# Shaping a nanobody against a SurA-like domain

The target is a SurA N-terminal domain-containing protein from Actinomycetota, and the sequence used here may cover just one domain of it. The site is mostly helical, mixing greasy side chains and small alanines with polar and acidic residues.

Target sequence: MSAVAVVGALAGCSAKPGVAATVNGQEISTQEVATTISDFEPLSGDIAASAVLNELVLEPIYLKVAEKYDVAVSVDDAKSAIASAFEGQTTIPDSAGTIAIARFELTANKISESTDASAIAEEIAAELKAASISVNPRFGTFDPETASVTSVVTSPTTPAWQFATATPTATATPTQ

The binder is a 112-residue nanobody, numbered sequentially along its chain rather than by an antibody scheme.

Starting nanobody: EVQLVESGGGLVQAGGSLRLSCVASGIKFISVTMAWYRQPPGNERDWVATIRPLSTSYADSVKGRFTVSRDNAKNTLYLQMNSLEPEDTATYYCWDFFFDIWGQGTLVTVSS

Predicted starting complex, target first:
Amino acid sequence: MSAVAVVGALAGCSAKPGVAATVNGQEISTQEVATTISDFEPLSGDIAASAVLNELVLEPIYLKVAEKYDVAVSVDDAKSAIASAFEGQTTIPDSAGTIAIARFELTANKISESTDASAIAEEIAAELKAASISVNPRFGTFDPETASVTSVVTSPTTPAWQFATATPTATATPTQ
Amino acid sequence: EVQLVESGGGLVQAGGSLRLSCVASGIKFISVTMAWYRQPPGNERDWVATIRPLSTSYADSVKGRFTVSRDNAKNTLYLQMNSLEPEDTATYYCWDFFFDIWGQGTLVTVSS
């Protein structure tokens, strides 16, 4: 007798190939996440996909409310901030994900300095509660209470502080 | 390269106060989500407080006594520590969520 498949998550139908998340019907691709990770590598080394995805998920919600209150940072200002941050690098990134991250970071700072900060925060919380957000479980889970994507940490034998330039260790020869 | 540098630690009597600073350098804009952790002597690194764009959160052991804040113009994260207890003795680290980087730490010693 075959076992019956366990009832899976009803995470909506956003587990399409190549989709990392959806936010109110807008897709965030796994390639966008990967490109963004690669873009930031010269500044800090390897950043976590869940950290990138967390900000890409929040960005459209923050921008929607920030635009209403005239505190949204423009794409052009985000591009200028990226150029400043990458000064001295051989390539200045212009990917959609990297622009969205910079725009999110700058807009969130502008919100925190606004006299409307409390009202904006209430509207963003309401928008997050009302939003249809789906995250590919490969990247983590979205928790609307903390407004964050949290990763599943899968570190087999290497502590997080020793992440990763390690070469494979030799295996011991088995006795016969 | 993005770096974090903590300062403001030192020796303080129980019941006293300190303010820690964490300055971000090597970047012209600051990450909106950052945290403070601490490592007591001989123990694991423990979460203390997180600042997010629209919220702050605290470990139960510091709630009401510690306040996290930031000054975006100075790229600086702060931890105001009041009503200090000997159990607060630790090396305090700041952490940047997006870049996943840590500072070198600043030692706080609370004497009875």
């Amino acid at each position: 007798m075959s076992a019956v498949a366990v009832v899976g998550a009803l995470a909506g139908c956003s587990a399409k190939p190549g989709v990392a998340a959806t936010v109110n019907g807008q897709e965030i691709s796994t390639q966008e996440v990967a490109t963004t990770i690669s873009d930031f590598e010269p500044l800090s080394g390897d950043i976590a996909a869940s950290a990138v995805l967390n900000e890409l998920v929040l960005e459209p919600i923050y921008l929607k409310v920030a635009e209403k209150y005239d505190v949204a940072v423009s794409v052009d200002d985000a591009k200028s901030a990226i150029a400043s941050a990458f000064e001295g690098q051989t390539t200045i990134p212009d990917s959609a994900g990297t622009i969205a991250i910079a725009r999110f970071e700058l807009t969130a700072n502008k919100i925190s300095e606004s006299t409307d900060a409390s009202a904006i925060a209430e509207e963003i919380a309401a928008e997050l509660k009302a939003a249809s957000i789906s995250v590919n479980p490969r990247f983590g889970t979205f928790d609307p209470e903390t407004a964050s994507v949290t990763s599943v940490v899968t570190s087999p034998t290497t502590p997080a502080w020793q992440f990763a330039t390690a070469t494979p260790t030799a295996t011991a020869t088995p006795t016969q | 390269e993005v770096q974090l540098v903590e300062s403001g630690g030192g020796l303080v009597q129980a019941g006293g106060s300190l303010r820690l600073s964490c300055v971000a350098s090597g970047i012209k804009f600051i990450s909106v989500t950052m945290a403070w952790y601490r490592q007591p002597p001989g123990n694991e690194r423990d979460w203390v407080a997180t600042i997010r764009p629209l919220s702050t959160s605290y470990a139960d052991s510091v709630k009401g006594r510690f306040t996290v804040s930031r000054d975006n113009a100075k790229n600086t994260l702060y931890l105001q520590m009041n009503s200090l207890e000997p159990e607060d003795t630790a090396t305090y680290y700041c952490w940047d969520f997006f870049f996943d980087i840590w500072g070198q730490g600043t030692l706080v010693t609370v004497s009875s």

Nothing here is measured in a lab: every structure is computed, and every effect is called from a predicted interface. Each step mutates the template, meaning the best design so far, and is compared with it.

## The binding loops

In terms of predicted binding, is the variant with S31T, L54M, F98H and F99W an improvement or a regression? A large regression, with no reliable pose. In the template, CDR3's Phe98 nestles among the target's Phe40, Ile47, Ala51, Val52, Glu55 and Ile101, and Phe99 leans on target Phe40 and Ser44. A polar histidine and a bulkier tryptophan may fit this largely greasy patch poorly, but the changes in CDR1 (31) and CDR2 (54) could share the blame.

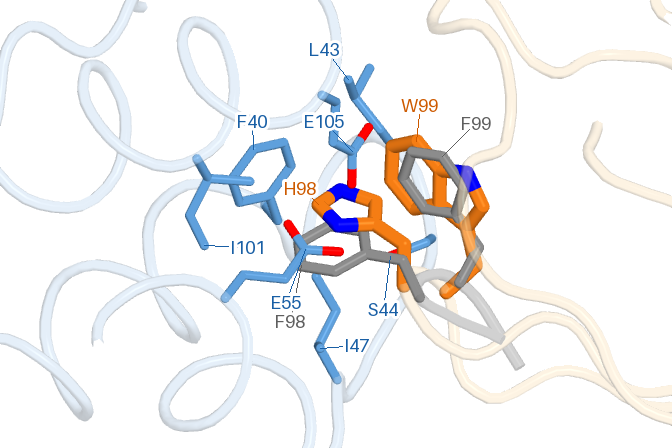
F98H and F99W near target Phe40, Ile47 and Ile101, with old side chains in gray, new ones in orange and target residues in blue. Each close-up shows one of several predicted models, with close polar atoms joined by dashes; some don't hold up in repeat predictions, and the text doesn't count them.

Is a variant carrying K28T, V32P, L54T and F97Y expected to bind worse? No, better, and it becomes the template. In CDR1, Thr28 trades lysine's salt bridge with target Glu87 for a hydrogen bond to the backbone of target Ala81. Pro32 stays against the target's Glu105 and Ala108, giving up valine's backbone hydrogen bond and its contact with Phe104. Thr54 lets go of target Ile124, and Tyr97 of target Asn54. The pose shifts, bringing framework Asn72 against target Glu113, and no single mutation can claim the gain.

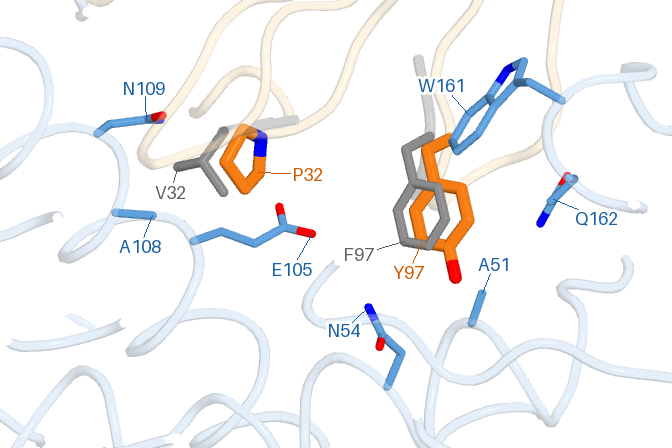
V32P and F97Y with target Ala51, Asn54, Glu105 and Ala108.

## CDR1 and its neighbours

Should I30P with S31K be considered a gain-of-binding variant? Yes, the predicted gain is large, and both mutations join the template. Ser31 only grazed target Glu105, whereas Lys31 packs against it and forms a salt bridge. Pro30 keeps isoleucine's backbone hydrogen bond to target Asn109 and adds packing there. As the pose adjusts, Thr28's hydrogen bond moves from target Ala81 to Ala85, and binder Arg70 loses one to Asn109. Charge pairing and a stiffer loop are both plausible causes.

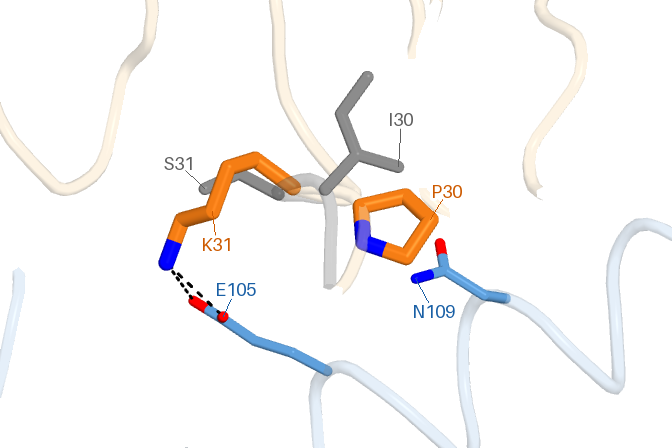
I30P and S31K beside target Glu105 and Asn109.

Is the P32R variant predicted to bind more tightly than the template? No, far more weakly, and it finds no dependable pose. Proline sits compactly against the target's Glu105 and Ala108. The nearby glutamate might seem to invite arginine, but a long, flexible side chain probably fits badly here, and the loop loses proline's constraint.

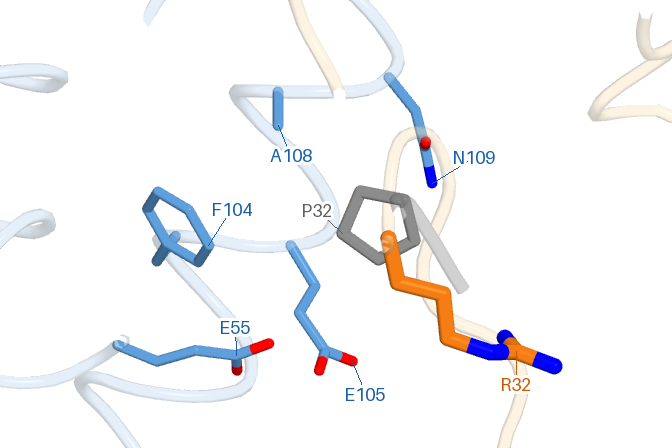
P32R overlaid on the template's pose, near target Phe104, Glu105 and Ala108.

In the computational model, does T33N tighten or loosen the complex? It tightens it, and Asn33 is carried forward. At this end of CDR1, threonine had no consistent contact, and asparagine only brushes the target's Glu55 and Thr150. Such faint contacts do not explain the gain, though the accompanying shift in pose may contribute.

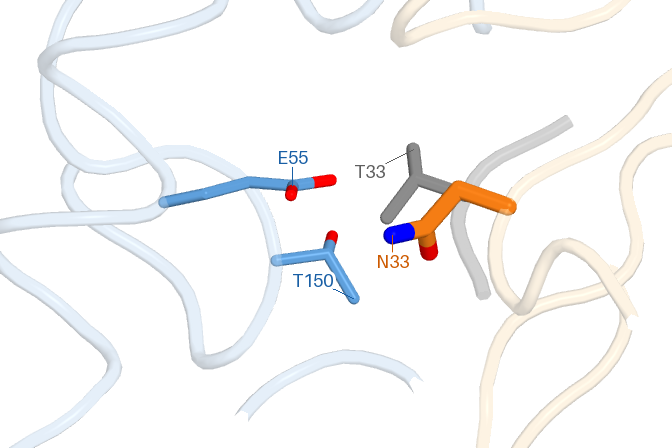
T33N with target Glu55 and Thr150.

## CDR3 and the flanking contacts

Does combining T28S with Y97G improve predicted binding or set it back? It sets it back a long way. In the current template, Tyr97 packs against the target's Ala51 and Asn54 and hydrogen-bonds to the latter; glycine hardly reaches Ala51. Ser28 merely skims target Ser84 and Ala85, where threonine both packed and hydrogen-bonded. Binder Phe99 picks up target Ile47, but Pro32 slips off target Ala108. Trimming both side chains likely removes support from two loops at once.

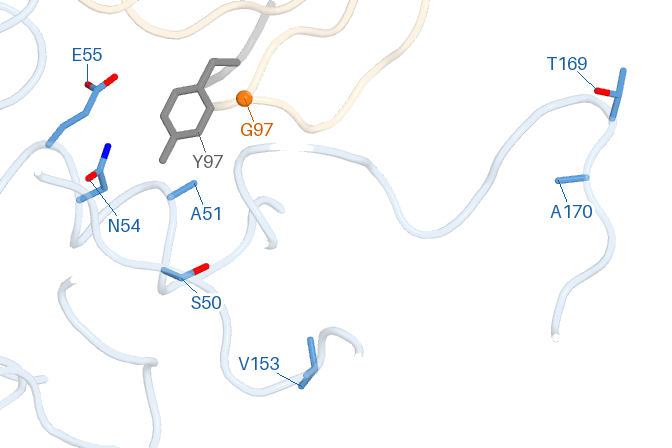
Y97G near target Ala51, Asn54 and Glu55.

Will P32I, R52E, Y97N and D100N together make modelled binding worse? Yes, far worse. Binder positions 32, 52 and 97 all lose steady contact, including CDR2 Arg52's packing on target Thr150. In the altered pose, CDR3's previously unengaged position 100 hydrogen-bonds to the target's Glu105 and Asn109, while Pro30 loses its bond to Asn109. The new bonds apparently cannot replace the old arrangement, though the culprit is unclear.

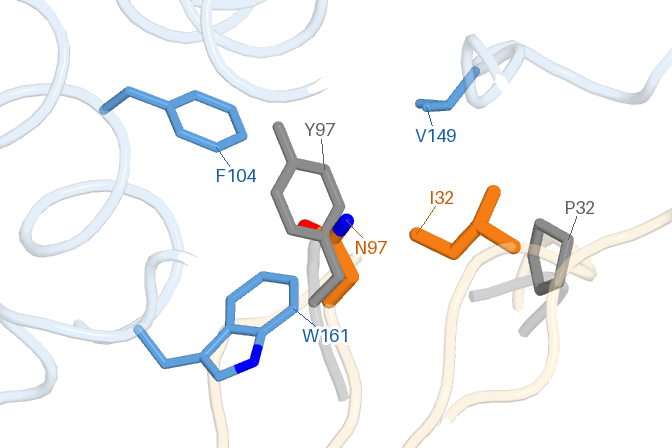
Y97N and P32I, with the old binder overlaid on the new pose, and target Phe104, Val149 and Trp161.

## CDR2 and CDR1 along the helices

Does T54L, which restores the starting residue, count as a predicted gain in binding? No, it loses binding. At the tip of CDR2, Thr54 rests on target Ala121. Leucine keeps that contact and adds target Val149, but the pose shifts and Thr28, over in CDR1, stops packing on target Ala85. Extra bulk in one loop may unseat another.

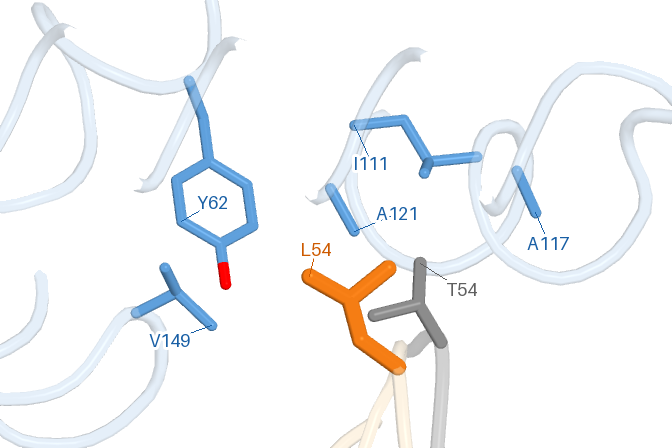
T54L among target Tyr62, Ala121 and Val149.

Is the P32K variant expected to hold the target more tightly? No, binding is predicted to be much weaker, and the model cannot place the binder with confidence. Proline's packing on the target's Glu105 and Ala108 has no clear replacement. A lysine pairs with that glutamate from position 31, but one residue along, a long cation seems to be the wrong shape, as with arginine.

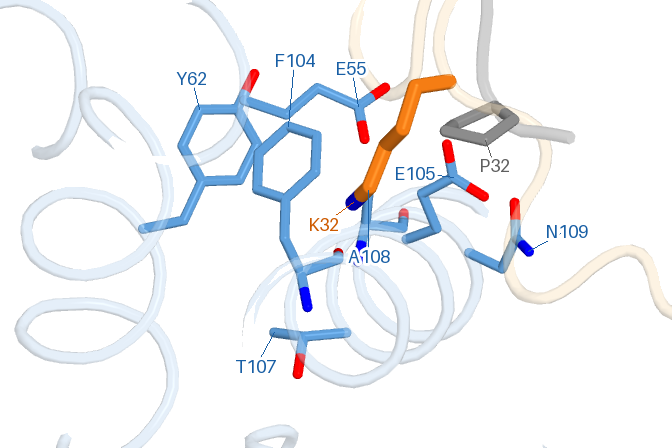
P32K overlaid on the template's pose, near target Glu105, Ala108 and Asn109.

Do T28S, P30I, S57N and Y97E tighten or loosen the modelled complex? They loosen it. Glu97 swaps tyrosine's contacts with the target's Ala51 and Asn54 for a hydrogen bond to Ser151. Ser28 keeps its bond to the backbone of target Ala85 but loses the packing there and the bond to Ser84. Ile30 preserves the contacts with target Asn109, and CDR2's position 57 stays peripheral. The losses at 28 and 97 are the likeliest causes, though neither is isolated.

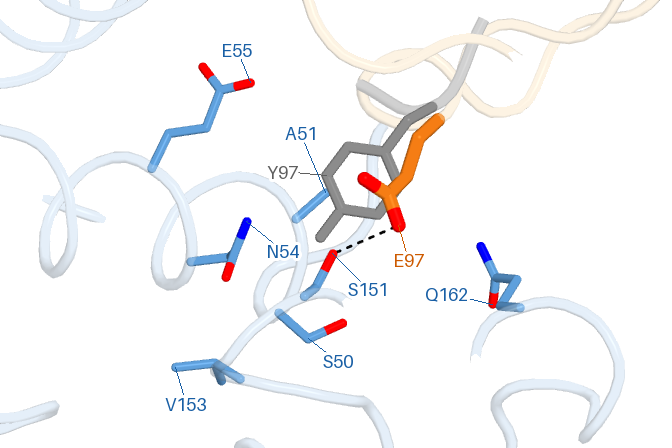
Y97E with target Ala51, Asn54 and Ser151.

For predicted binding, is P30F a step forward or back? A long way back. Phenylalanine still packs on target Asn109, but the backbone hydrogen bond that both proline and isoleucine made is gone. Binder Thr28 stops packing on the target's Ser84 and Ala85, and Asn72 on Glu113, despite new contacts with target Gln162 and Phe163. The big ring probably pries CDR1 out of position.

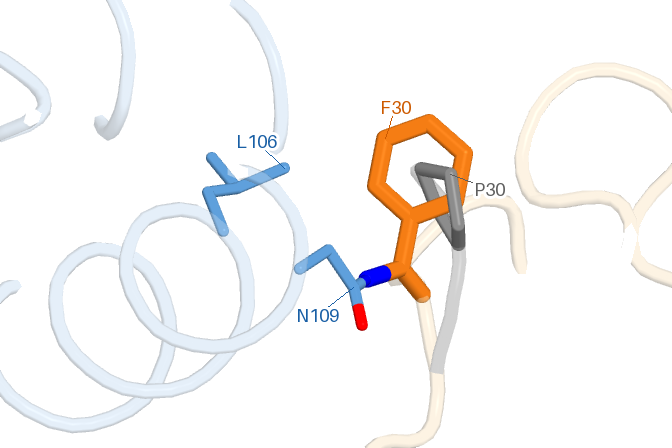
P30F beside target Leu106 and Asn109.

## The aromatic patch and the surrounding loops

Is a variant with G26E, P32S, T50Y and F98W predicted to bind worse? Yes, much worse, with no trustworthy pose. Binder Gly26 and Thr50 only skirted the target, the first near Leu43 and Ala85, the second near Ala166. Pro32 and Phe98, by contrast, were well seated. Tryptophan may overfill the hollow by target Val52 and Ile101, but any of these mutations could contribute.

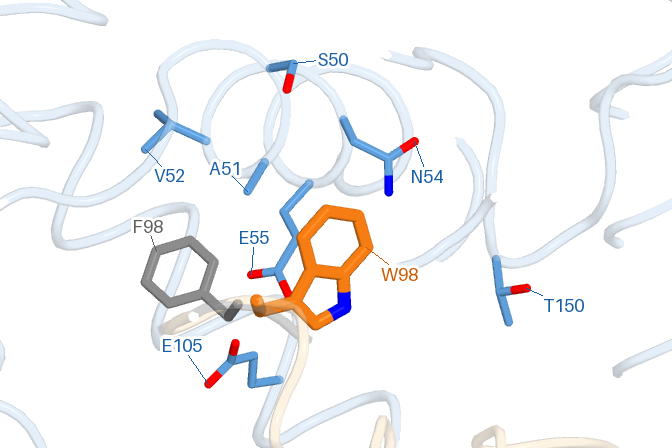
F98W overlaid on the template's pose, near target Ala51, Val52 and Glu55.

Should we expect a gain in binding from T54S, W95E, F98W and F99W? No, the predicted loss is large, and no convincing pose emerges. Both phenylalanines that lay against target Phe40 grow larger, and position 54 loses a methyl group beside target Ala121. Binder Trp95 had no steady target contact, but replacing it with a charge could disturb CDR3's footing. These effects cannot be separated.

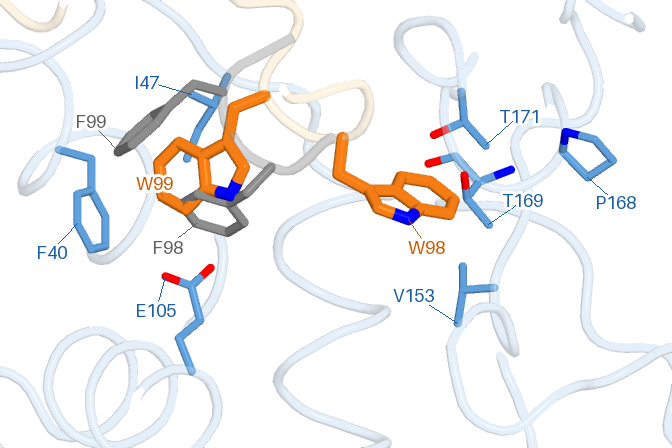
F98W and F99W overlaid on the template's pose, near target Phe40 and Ile47.

Does P32S on its own give tighter predicted binding? No, far weaker. Serine makes backbone and side-chain hydrogen bonds to target Glu105, but proline's packing on Glu105 and Ala108 disappears and the pose shifts. Since small serine fares badly alongside long arginine and lysine, size cannot be the whole story. Proline's rigidity and compact nonpolar surface are probably what count.

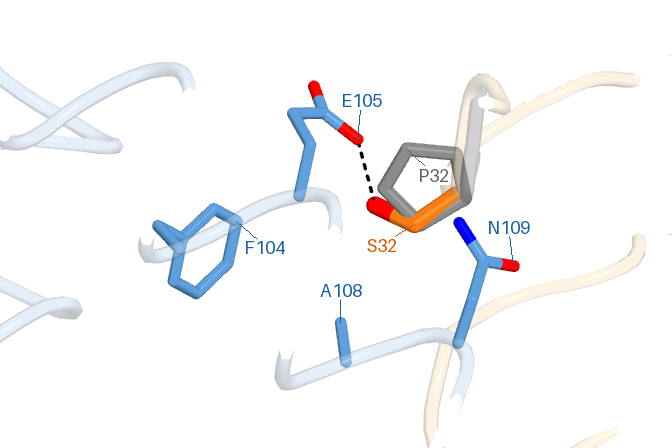
P32S with target Glu105, Ala108 and Asn109.

In the model, does T28Y with T54M tighten or loosen the complex? It loosens it greatly. Met54 extends threonine's contact with target Ala121 to Tyr62, Ile111, Ile124 and Val149. Tyr28, however, loses threonine's hydrogen bonds and only grazes the target's Ala81 and Ala85. Either mutation could be responsible, but as with Leu54, added packing in CDR2 comes with a poorer seat for CDR1.

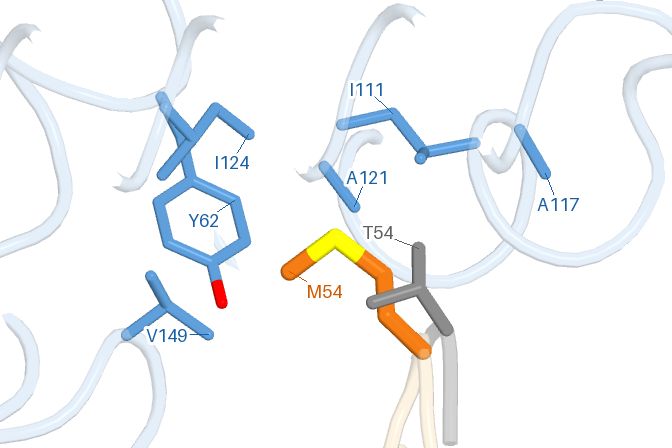
T54M among target Tyr62, Ile111, Ala121 and Ile124.

Is T54K an improvement or a regression in predicted binding? A large regression. Lysine keeps the contact with target Ala121, adds Ala117 and Ser118, and hydrogen-bonds to the serine. Meanwhile binder Thr28 loses both its packing and its hydrogen bond at target Ala85, bonding to Ala81 instead. Greasy or charged, a longer side chain at 54 seems to pull the binder out of register.

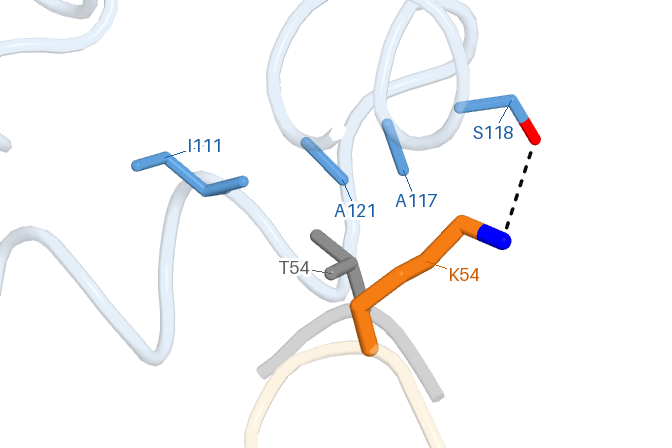
T54K beside target Ala117, Ser118 and Ala121.

## The whole interface

The best design is the template produced by the T33N step. It carries K28T, I30P, S31K, V32P, T33N, L54T and F97Y, has a confidently modelled interface, and is predicted to bind far better than the starting nanobody.

Final nanobody: EVQLVESGGGLVQAGGSLRLSCVASGITFPKPNMAWYRQPPGNERDWVATIRPTSTSYADSVKGRFTVSRDNAKNTLYLQMNSLEPEDTATYYCWDYFFDIWGQGTLVTVSS

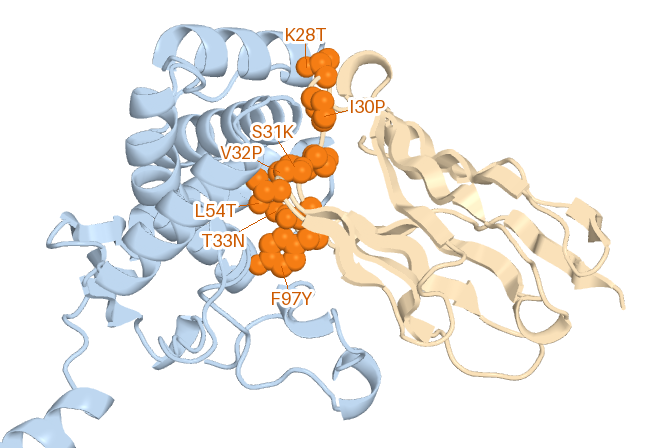
The final complex, with the target in pale blue, the binder in pale orange and side chains that differ from the start as orange spheres.

The predictions favor a compact, stiff CDR1. That means a threonine at 28 against the target's Ser84 and Ala85, prolines at 30 and 32 against Asn109 and Ala108, and a lysine at 31 paired with Glu105. Binder Phe29, never varied, packs among target Ala81, Ala85, Ala102 and Leu106. Asparagine is preferred to threonine at 33, for unclear reasons.

In CDR2, the models favor a small threonine at 54 resting on target Ala121. In CDR3, they favor a tyrosine at 97 on target Ala51 and Asn54, with phenylalanines at 98 and 99 on the greasy patch around target Phe40, although these three were only ever changed alongside other mutations.

The predictions argue against replacing Pro32, putting a large aromatic at 30, or lengthening the side chain at 54. On this target, an extra contact appears to be worth little if it moves CDR1 off its seat.